# Mutating a nanobody against a SIP domain-containing protein

The starting design is a nanobody that rests all three of its CDR loops on a SIP domain-containing protein from Alphaproteobacteria. All structures and binding effects described here are computed, not measured.

Target sequence: MSEGDTCQFFGLRRSLDLTDLGAPIVLFGDETSFGLAAALRDSLQAGGALHLFETTDIAESRPVLDSIGLGEARLIARNADHTHLATAESELLRLGANGAQFVLTGKASSIQRVGRALKTAGVASSRIRAKAYWAPGKTGLD

Starting nanobody: QVQLQESGGGLVQPGGSLRLSCAASGTIFSYFRMGWYRQAPGKERELVASITSRDKTKYAESVEGRFTISRDNVKNTLYLQMNSLKPEDTAMYYCRDMYFSSWGQGTQVTVSS

Predicted complex (target, then binder):
Amino acid sequence: MSEGDTCQFFGLRRSLDLTDLGAPIVLFGDETSFGLAAALRDSLQAGGALHLFETTDIAESRPVLDSIGLGEARLIARNADHTHLATAESELLRLGANGAQFVLTGKASSIQRVGRALKTAGVASSRIRAKAYWAPGKTGLD
Amino acid sequence: QVQLQESGGGLVQPGGSLRLSCAASGTIFSYFRMGWYRQAPGKERELVASITSRDKTKYAESVEGRFTISRDNVKNTLYLQMNSLKPEDTAMYYCRDMYFSSWGQGTQVTVSS
């Protein structure tokens, strides 16, 4: 793993260390987020992060998540009209009302929709990181 | 906000049993890792047992085989079945939502002859 990956997770780790003192972290994403989620879990004390993933095939994703220690991740099946995101919004809004901090990753349109819902409900921008990223050579995600 | 209320503590003789309950409200209970902690007089609060959202359990070595943690997601209630109780199990027992780090007020368990 390159130096760039370490630097990104170092900053996020400090935010999550503060979660042990108060605010927990919710990671929203999809199959592309599994690596970040595993790295984030390794940085946290037990019980410090909740993972919610939209996925094309729950039956395919569950064994993968189990094998990397994320068997508690919550999964919602993606559908073509995106109505599954209403479920994700509802769950994330309830977590936000309890003080959760958010890391939104994966598909850009899903992130934009979920982020807008959280902001409209009053979640402060400082509690939302819509472009949190780990991976060498990966820059410019807006 | 998460609210947790413990019950079921009391006075029991060595070798006896108790079942503790923790009612949760104000949260999506089924999402959370939950735990039971205890604090004896003059000691730090210690983890006794934990259970994940998918019902995987872990126990402190001192209670393994005697205590059983479980959860009921319909009733939003966490349980601790305590069997073969010993005087050293005497403590205030606390329920904890390990995700938001919320605590209940505690319930006293006293094991004495």

Residues are numbered sequentially along each chain, not by an antibody scheme. In CDR1, Ile28 lies against target Arg94, while Tyr31 meets target Leu50, Arg74, Glu91 and Leu95. Binder Arg33 and CDR2's Thr52 and Arg54 gather around target Glu72. In CDR3, Tyr99 and Phe100 cover a largely nonpolar surface that includes target Pro24, Leu50 and Leu95. This design is the first lead.

## T52K and R54Q

With T52K and R54Q in CDR2, predicted affinity is lower. In the current lead, Thr52 hydrogen-bonds to target Glu72, and Arg54 forms a salt bridge with target Asp66. Neutral glutamine cannot make that bridge, but the variant has no reliable pose to confirm a cause.

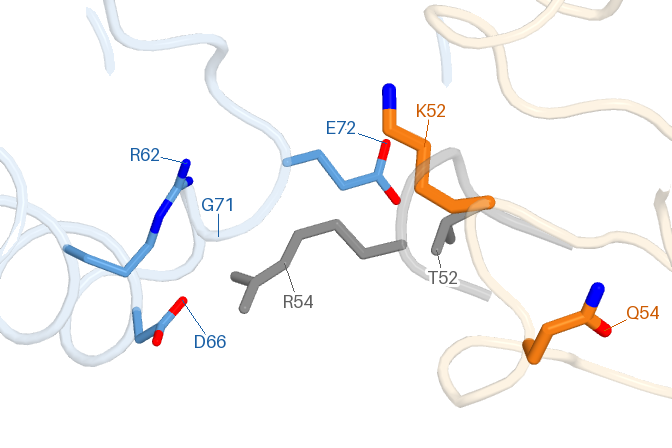
R54Q and T52K overlaid on the earlier pose, with old side chains gray, new ones orange, and target Arg62, Asp66, Gly71 and Glu72 blue. Throughout, dashed lines are the polar contacts of just the one model drawn; the text goes by what most predictions agree on, which may be fewer bonds.

## Y31R, M98I and Y99L

Combining Y31R, M98I and Y99L makes the modelled interface deteriorate sharply. Met98 only grazes the target, whereas both tyrosines pack broadly, sharing target Leu50. Losing their rings is a plausible cause, though the variant's placement is uncertain.

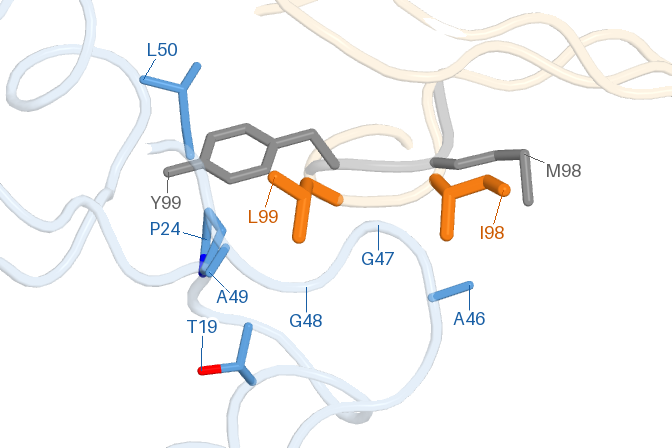
Y99L and M98I overlaid on the earlier pose, near target Pro24, Gly47 and Leu50.

## I28R, S30A and Y99F

I28R, S30A and Y99F leave predicted affinity about the same, so the current lead stays. Phe99 gives up tyrosine's hydrogen bond to the target Ile25 backbone but adds packing against target Val26 and Gly48. Arg28 puts a positive charge beside target Arg94, and binder position 30 makes no lasting contact. Better packing and charge repulsion may cancel.

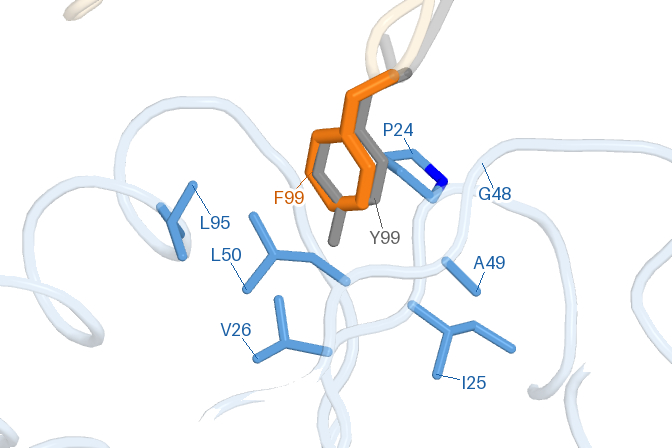
Y99F among target Pro24, Ile25, Val26, Gly48, Ala49 and Leu50.

## Y31Q

On its own, Y31Q lowers predicted affinity. Tyr31 hydrogen-bonds to target Glu91 and lies against target Leu50 and Leu95. The variant cannot be placed with confidence, but polar glutamine is probably a poor partner for those leucines.

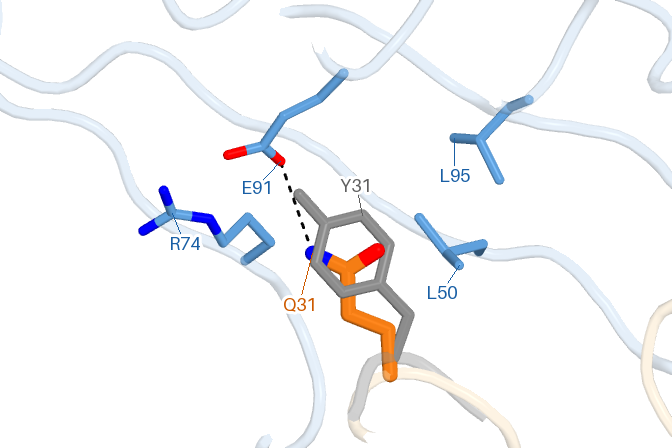
Y31Q beside target Leu50, Arg74, Glu91 and Leu95.

## I28K, T52R and Y99L

Predicted affinity is much lower with I28K, T52R and Y99L, and no dependable pose emerges. Lys28 could repel target Arg94, Arg52 could be too bulky for threonine's place at target Glu72, and Leu99 lacks the ring that covered target Pro24 and Leu50. These effects cannot be separated.

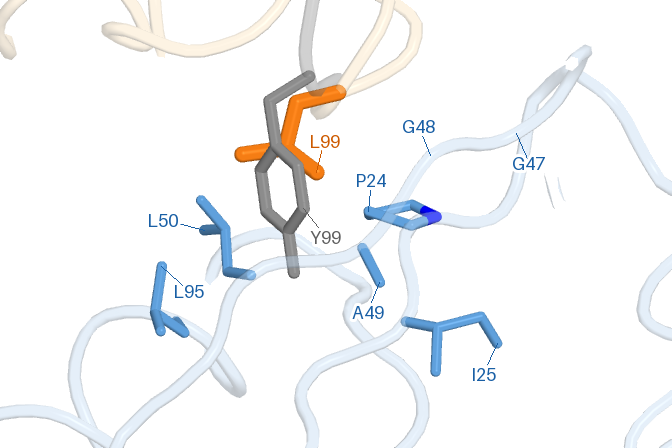
Y99L near target Pro24, Ile25, Ala49 and Leu50.

## F32L

The modelled interface improves with F32L, and this variant becomes the current lead. Phe32 only brushes target Leu50 and Leu95, and Leu32 makes no stable contact, so the benefit seems indirect, perhaps a resettling of CDR1. Ile28 now reaches target Leu95 and Asn98. Tyr31 leaves target Leu50 and switches its hydrogen bond from target Glu91 to Arg94.

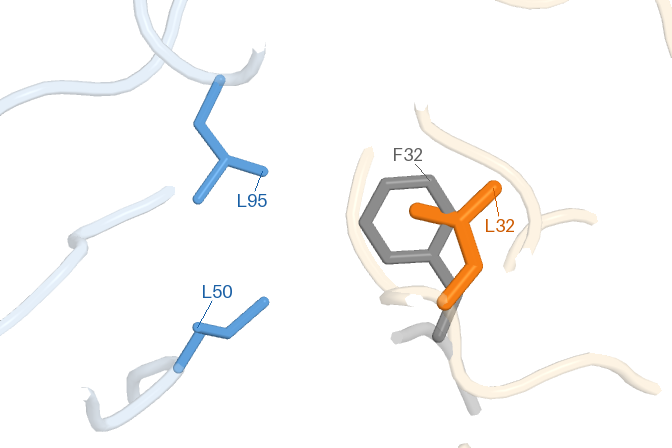
F32L with target Leu50 and Leu95.

## I28M, R54T and Y99T

Adding I28M, R54T and Y99T gives far lower predicted affinity. The pose shifts, and Met28 trades target Arg94 for Pro24. Thr54 loses arginine's hold on target Arg62, Gly71 and Glu72, while Thr99 no longer packs against target Pro24 or Ala49. Both threonines may be too short for their sites.

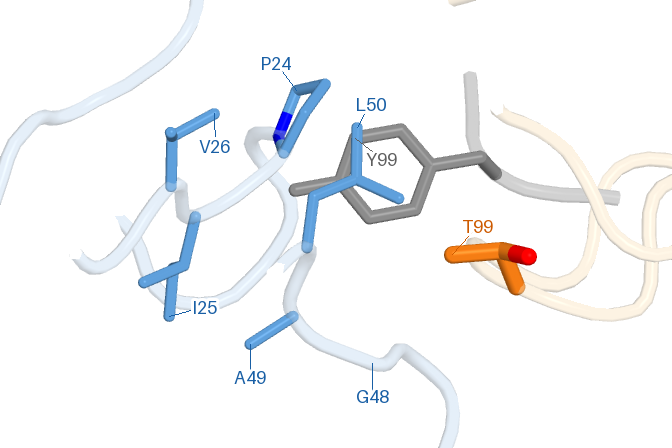
Y99T near target Pro24, Gly48, Ala49 and Leu50.

## I28L, R33S and F100L

With I28L, R33S and F100L, the modelled interface deteriorates severely. The variant removes Arg33, which pairs with target Glu72, and the Phe100 ring, which sits against target Pro24, Leu95, Asn98 and Ala100. Without a trustworthy pose, no single mutation can be blamed.

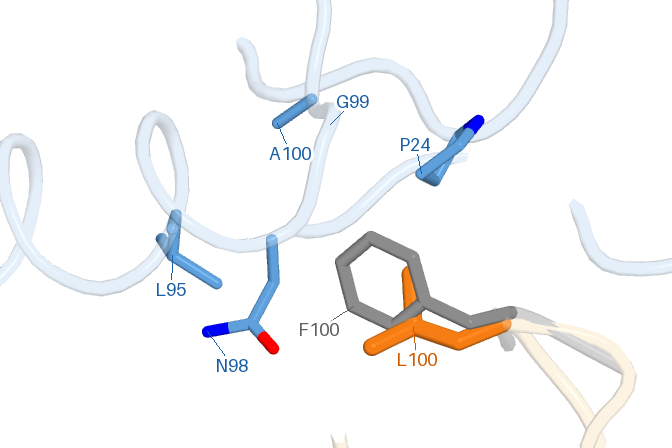
F100L among target Pro24, Leu95, Asn98 and Ala100.

## R54W

The single mutation R54W lowers predicted affinity greatly. Tryptophan still packs against target Arg62 and Glu72, but the hydrogen bond to the target Gly71 backbone is gone. Arginine's hydrogen bonding and its charge near target Glu72 appear to outweigh any repulsion from target Arg62.

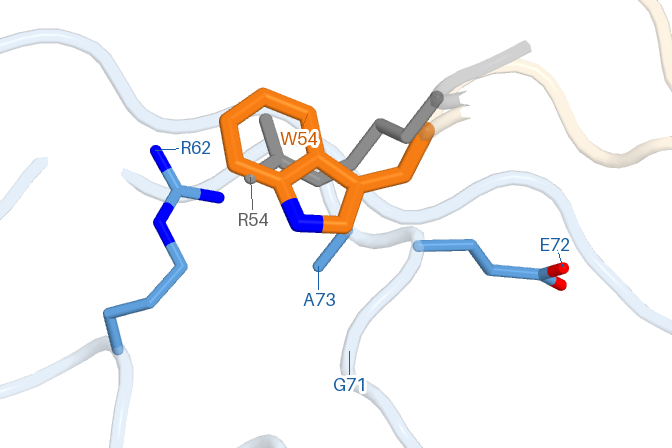
R54W beside target Arg62, Gly71 and Glu72.

## I28V, T52G and Y99F

Predicted affinity is higher with I28V, T52G and Y99F, and all three pass into the current lead. Phe99 exchanges hydrogen bonds to the target backbone for wider packing that takes in target Ile25, Val26, Gly48 and Ala100. Val28 stays against target Arg94 and Leu95. Gly52 hardly reaches target Glu72, but binder Ser53 gains a hydrogen bond to that residue's backbone. The nonpolar fit of Phe99 may help, though no variant isolates it.

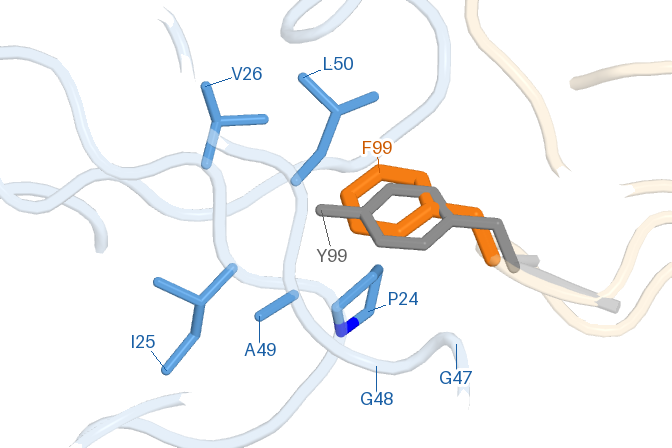
Y99F with target Pro24, Ile25, Val26, Gly48, Ala49 and Leu50.

## Y31L and G52T

Y31L and G52T improve the modelled interface, and both are carried forward. Leu31 packs against target Leu50 and Arg74, giving up tyrosine's contacts with the target helix. The restored Thr52 hydrogen-bonds to target Glu72, although binder Arg33 loses its salt bridge there. Binder Gly26 and Thr27 gain hydrogen bonds to target Asn98. Either mutation, or both, could account for the gain.

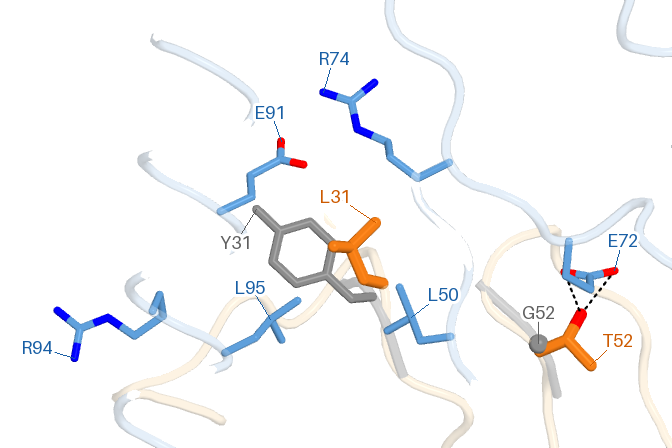
Y31L and G52T near target Leu50, Glu72, Arg74 and Leu95.

## V28T

V28T makes predicted affinity lower. Threonine resembles valine in shape but carries a hydroxyl in place of a methyl. It keeps contact with target Arg94 and Leu95 but not Glu91, and binder Val2, Gly26 and Thr27 all release target Asn98. A nonpolar side chain may seat this loop better.

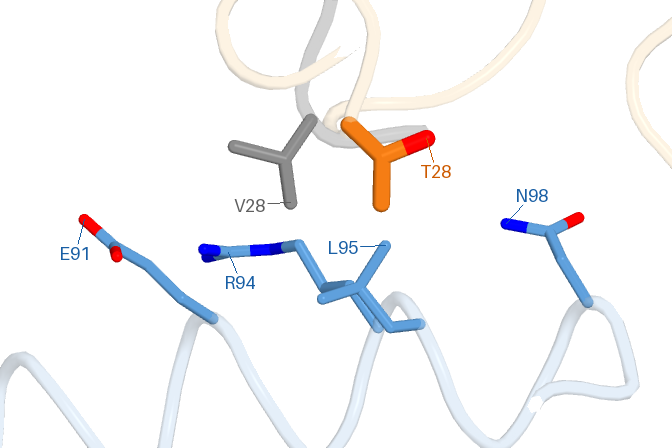
V28T beside target Glu91, Arg94, Leu95 and Asn98.

## L32F, R33N and M98E

The modelled interface deteriorates under L32F, R33N and M98E. Phe32 packs against target Leu50 and Leu95, while Asn33 and Glu98 remain peripheral. At target Glu72, binder Lys56 gains a salt bridge and Ser53 loses a backbone hydrogen bond. These contacts do not readily explain the result, though it agrees with the earlier preference for Leu32.

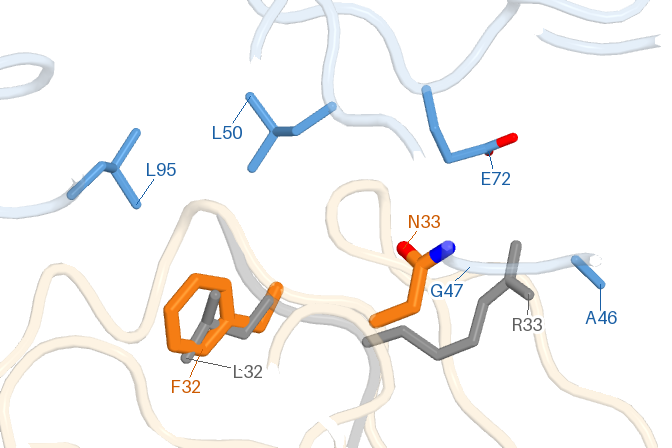
L32F and R33N with target Gly47, Leu50, Glu72 and Leu95.

## V28S and F100W

Together, V28S and F100W give much lower predicted affinity. Ser28 replaces valine's packing with a hydrogen bond to target Arg94. Trp100 keeps phenylalanine's partners and adds target Gly99, but binder Thr27 and Thr52 lose their hydrogen bonds. Polarity at position 28 may again be costly, and the larger ring may displace the binder.

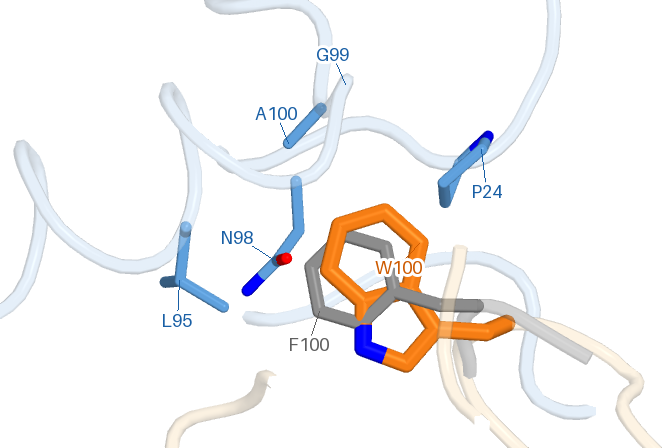
F100W among target Pro24, Leu95, Asn98, Gly99 and Ala100.

## G26P, K56F and F100Y

With G26P, K56F and F100Y, the modelled interface deteriorates. Tyr100 adds a hydrogen bond to the target Leu95 backbone, and Phe56 meets target Gly71. However, Pro26 loses glycine's backbone hydrogen bond to target Asn98, and Thr52 loses its bond to target Glu72. The losses may outweigh the additions.

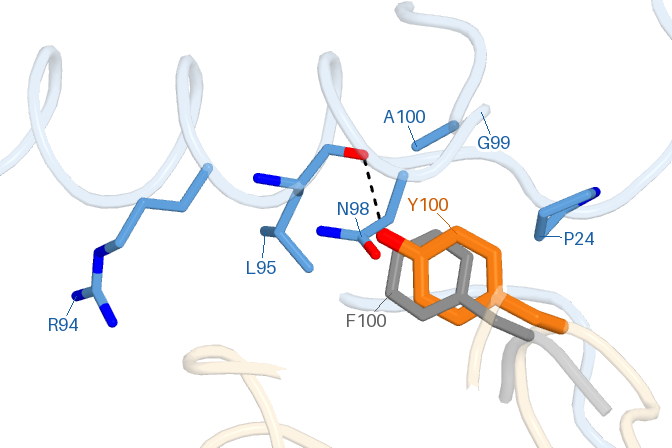
F100Y near target Pro24, Leu95, Asn98 and Ala100.

## The final design and what the target favors

The best design is the lead produced by Y31L and G52T. It differs from the start by I28V, Y31L, F32L and Y99F. Its predicted affinity is much higher than the starting design's, and its interface is modelled with confidence.

Final nanobody: QVQLQESGGGLVQPGGSLRLSCAASGTVFSLLRMGWYRQAPGKERELVASITSRDKTKYAESVEGRFTISRDNVKNTLYLQMNSLKPEDTAMYYCRDMFFSSWGQGTQVTVSS

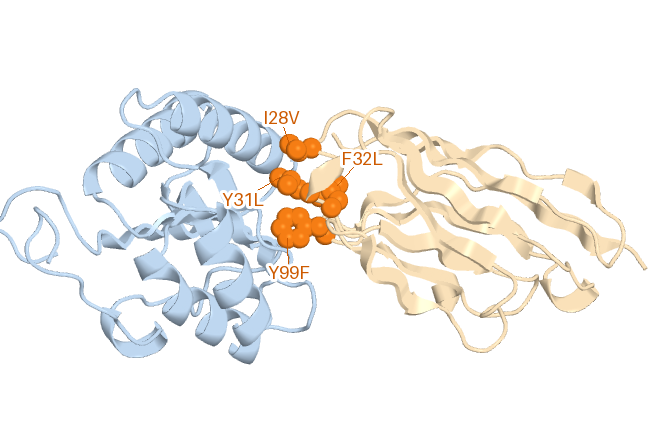
The final complex, with the target pale blue, the binder pale orange and side chains that differ from the start as orange spheres.

The predictions favor a binder that holds three areas. In CDR3, they favor phenylalanines at 99 and 100, covering the nonpolar surface around target Pro24. Variants with smaller residues at either position, or larger rings at 100, fare worse, though all carry other mutations too.

In CDR2, they favor Thr52, Ser53 and Arg54 as hydrogen-bonding partners for target Glu72, with the arginine also reaching target Asp66 and Gly71. In CDR1, they favor modest aliphatic side chains at 28, 31 and 32, with Gly26 and Thr27 bonding to target Asn98.

The changes to avoid, by these predictions, are polar replacements at binder positions 28 and 31 and the loss of Arg54. Extra contacts alone do not guarantee higher predicted affinity, so each mutation is best judged by its effect on the whole interface.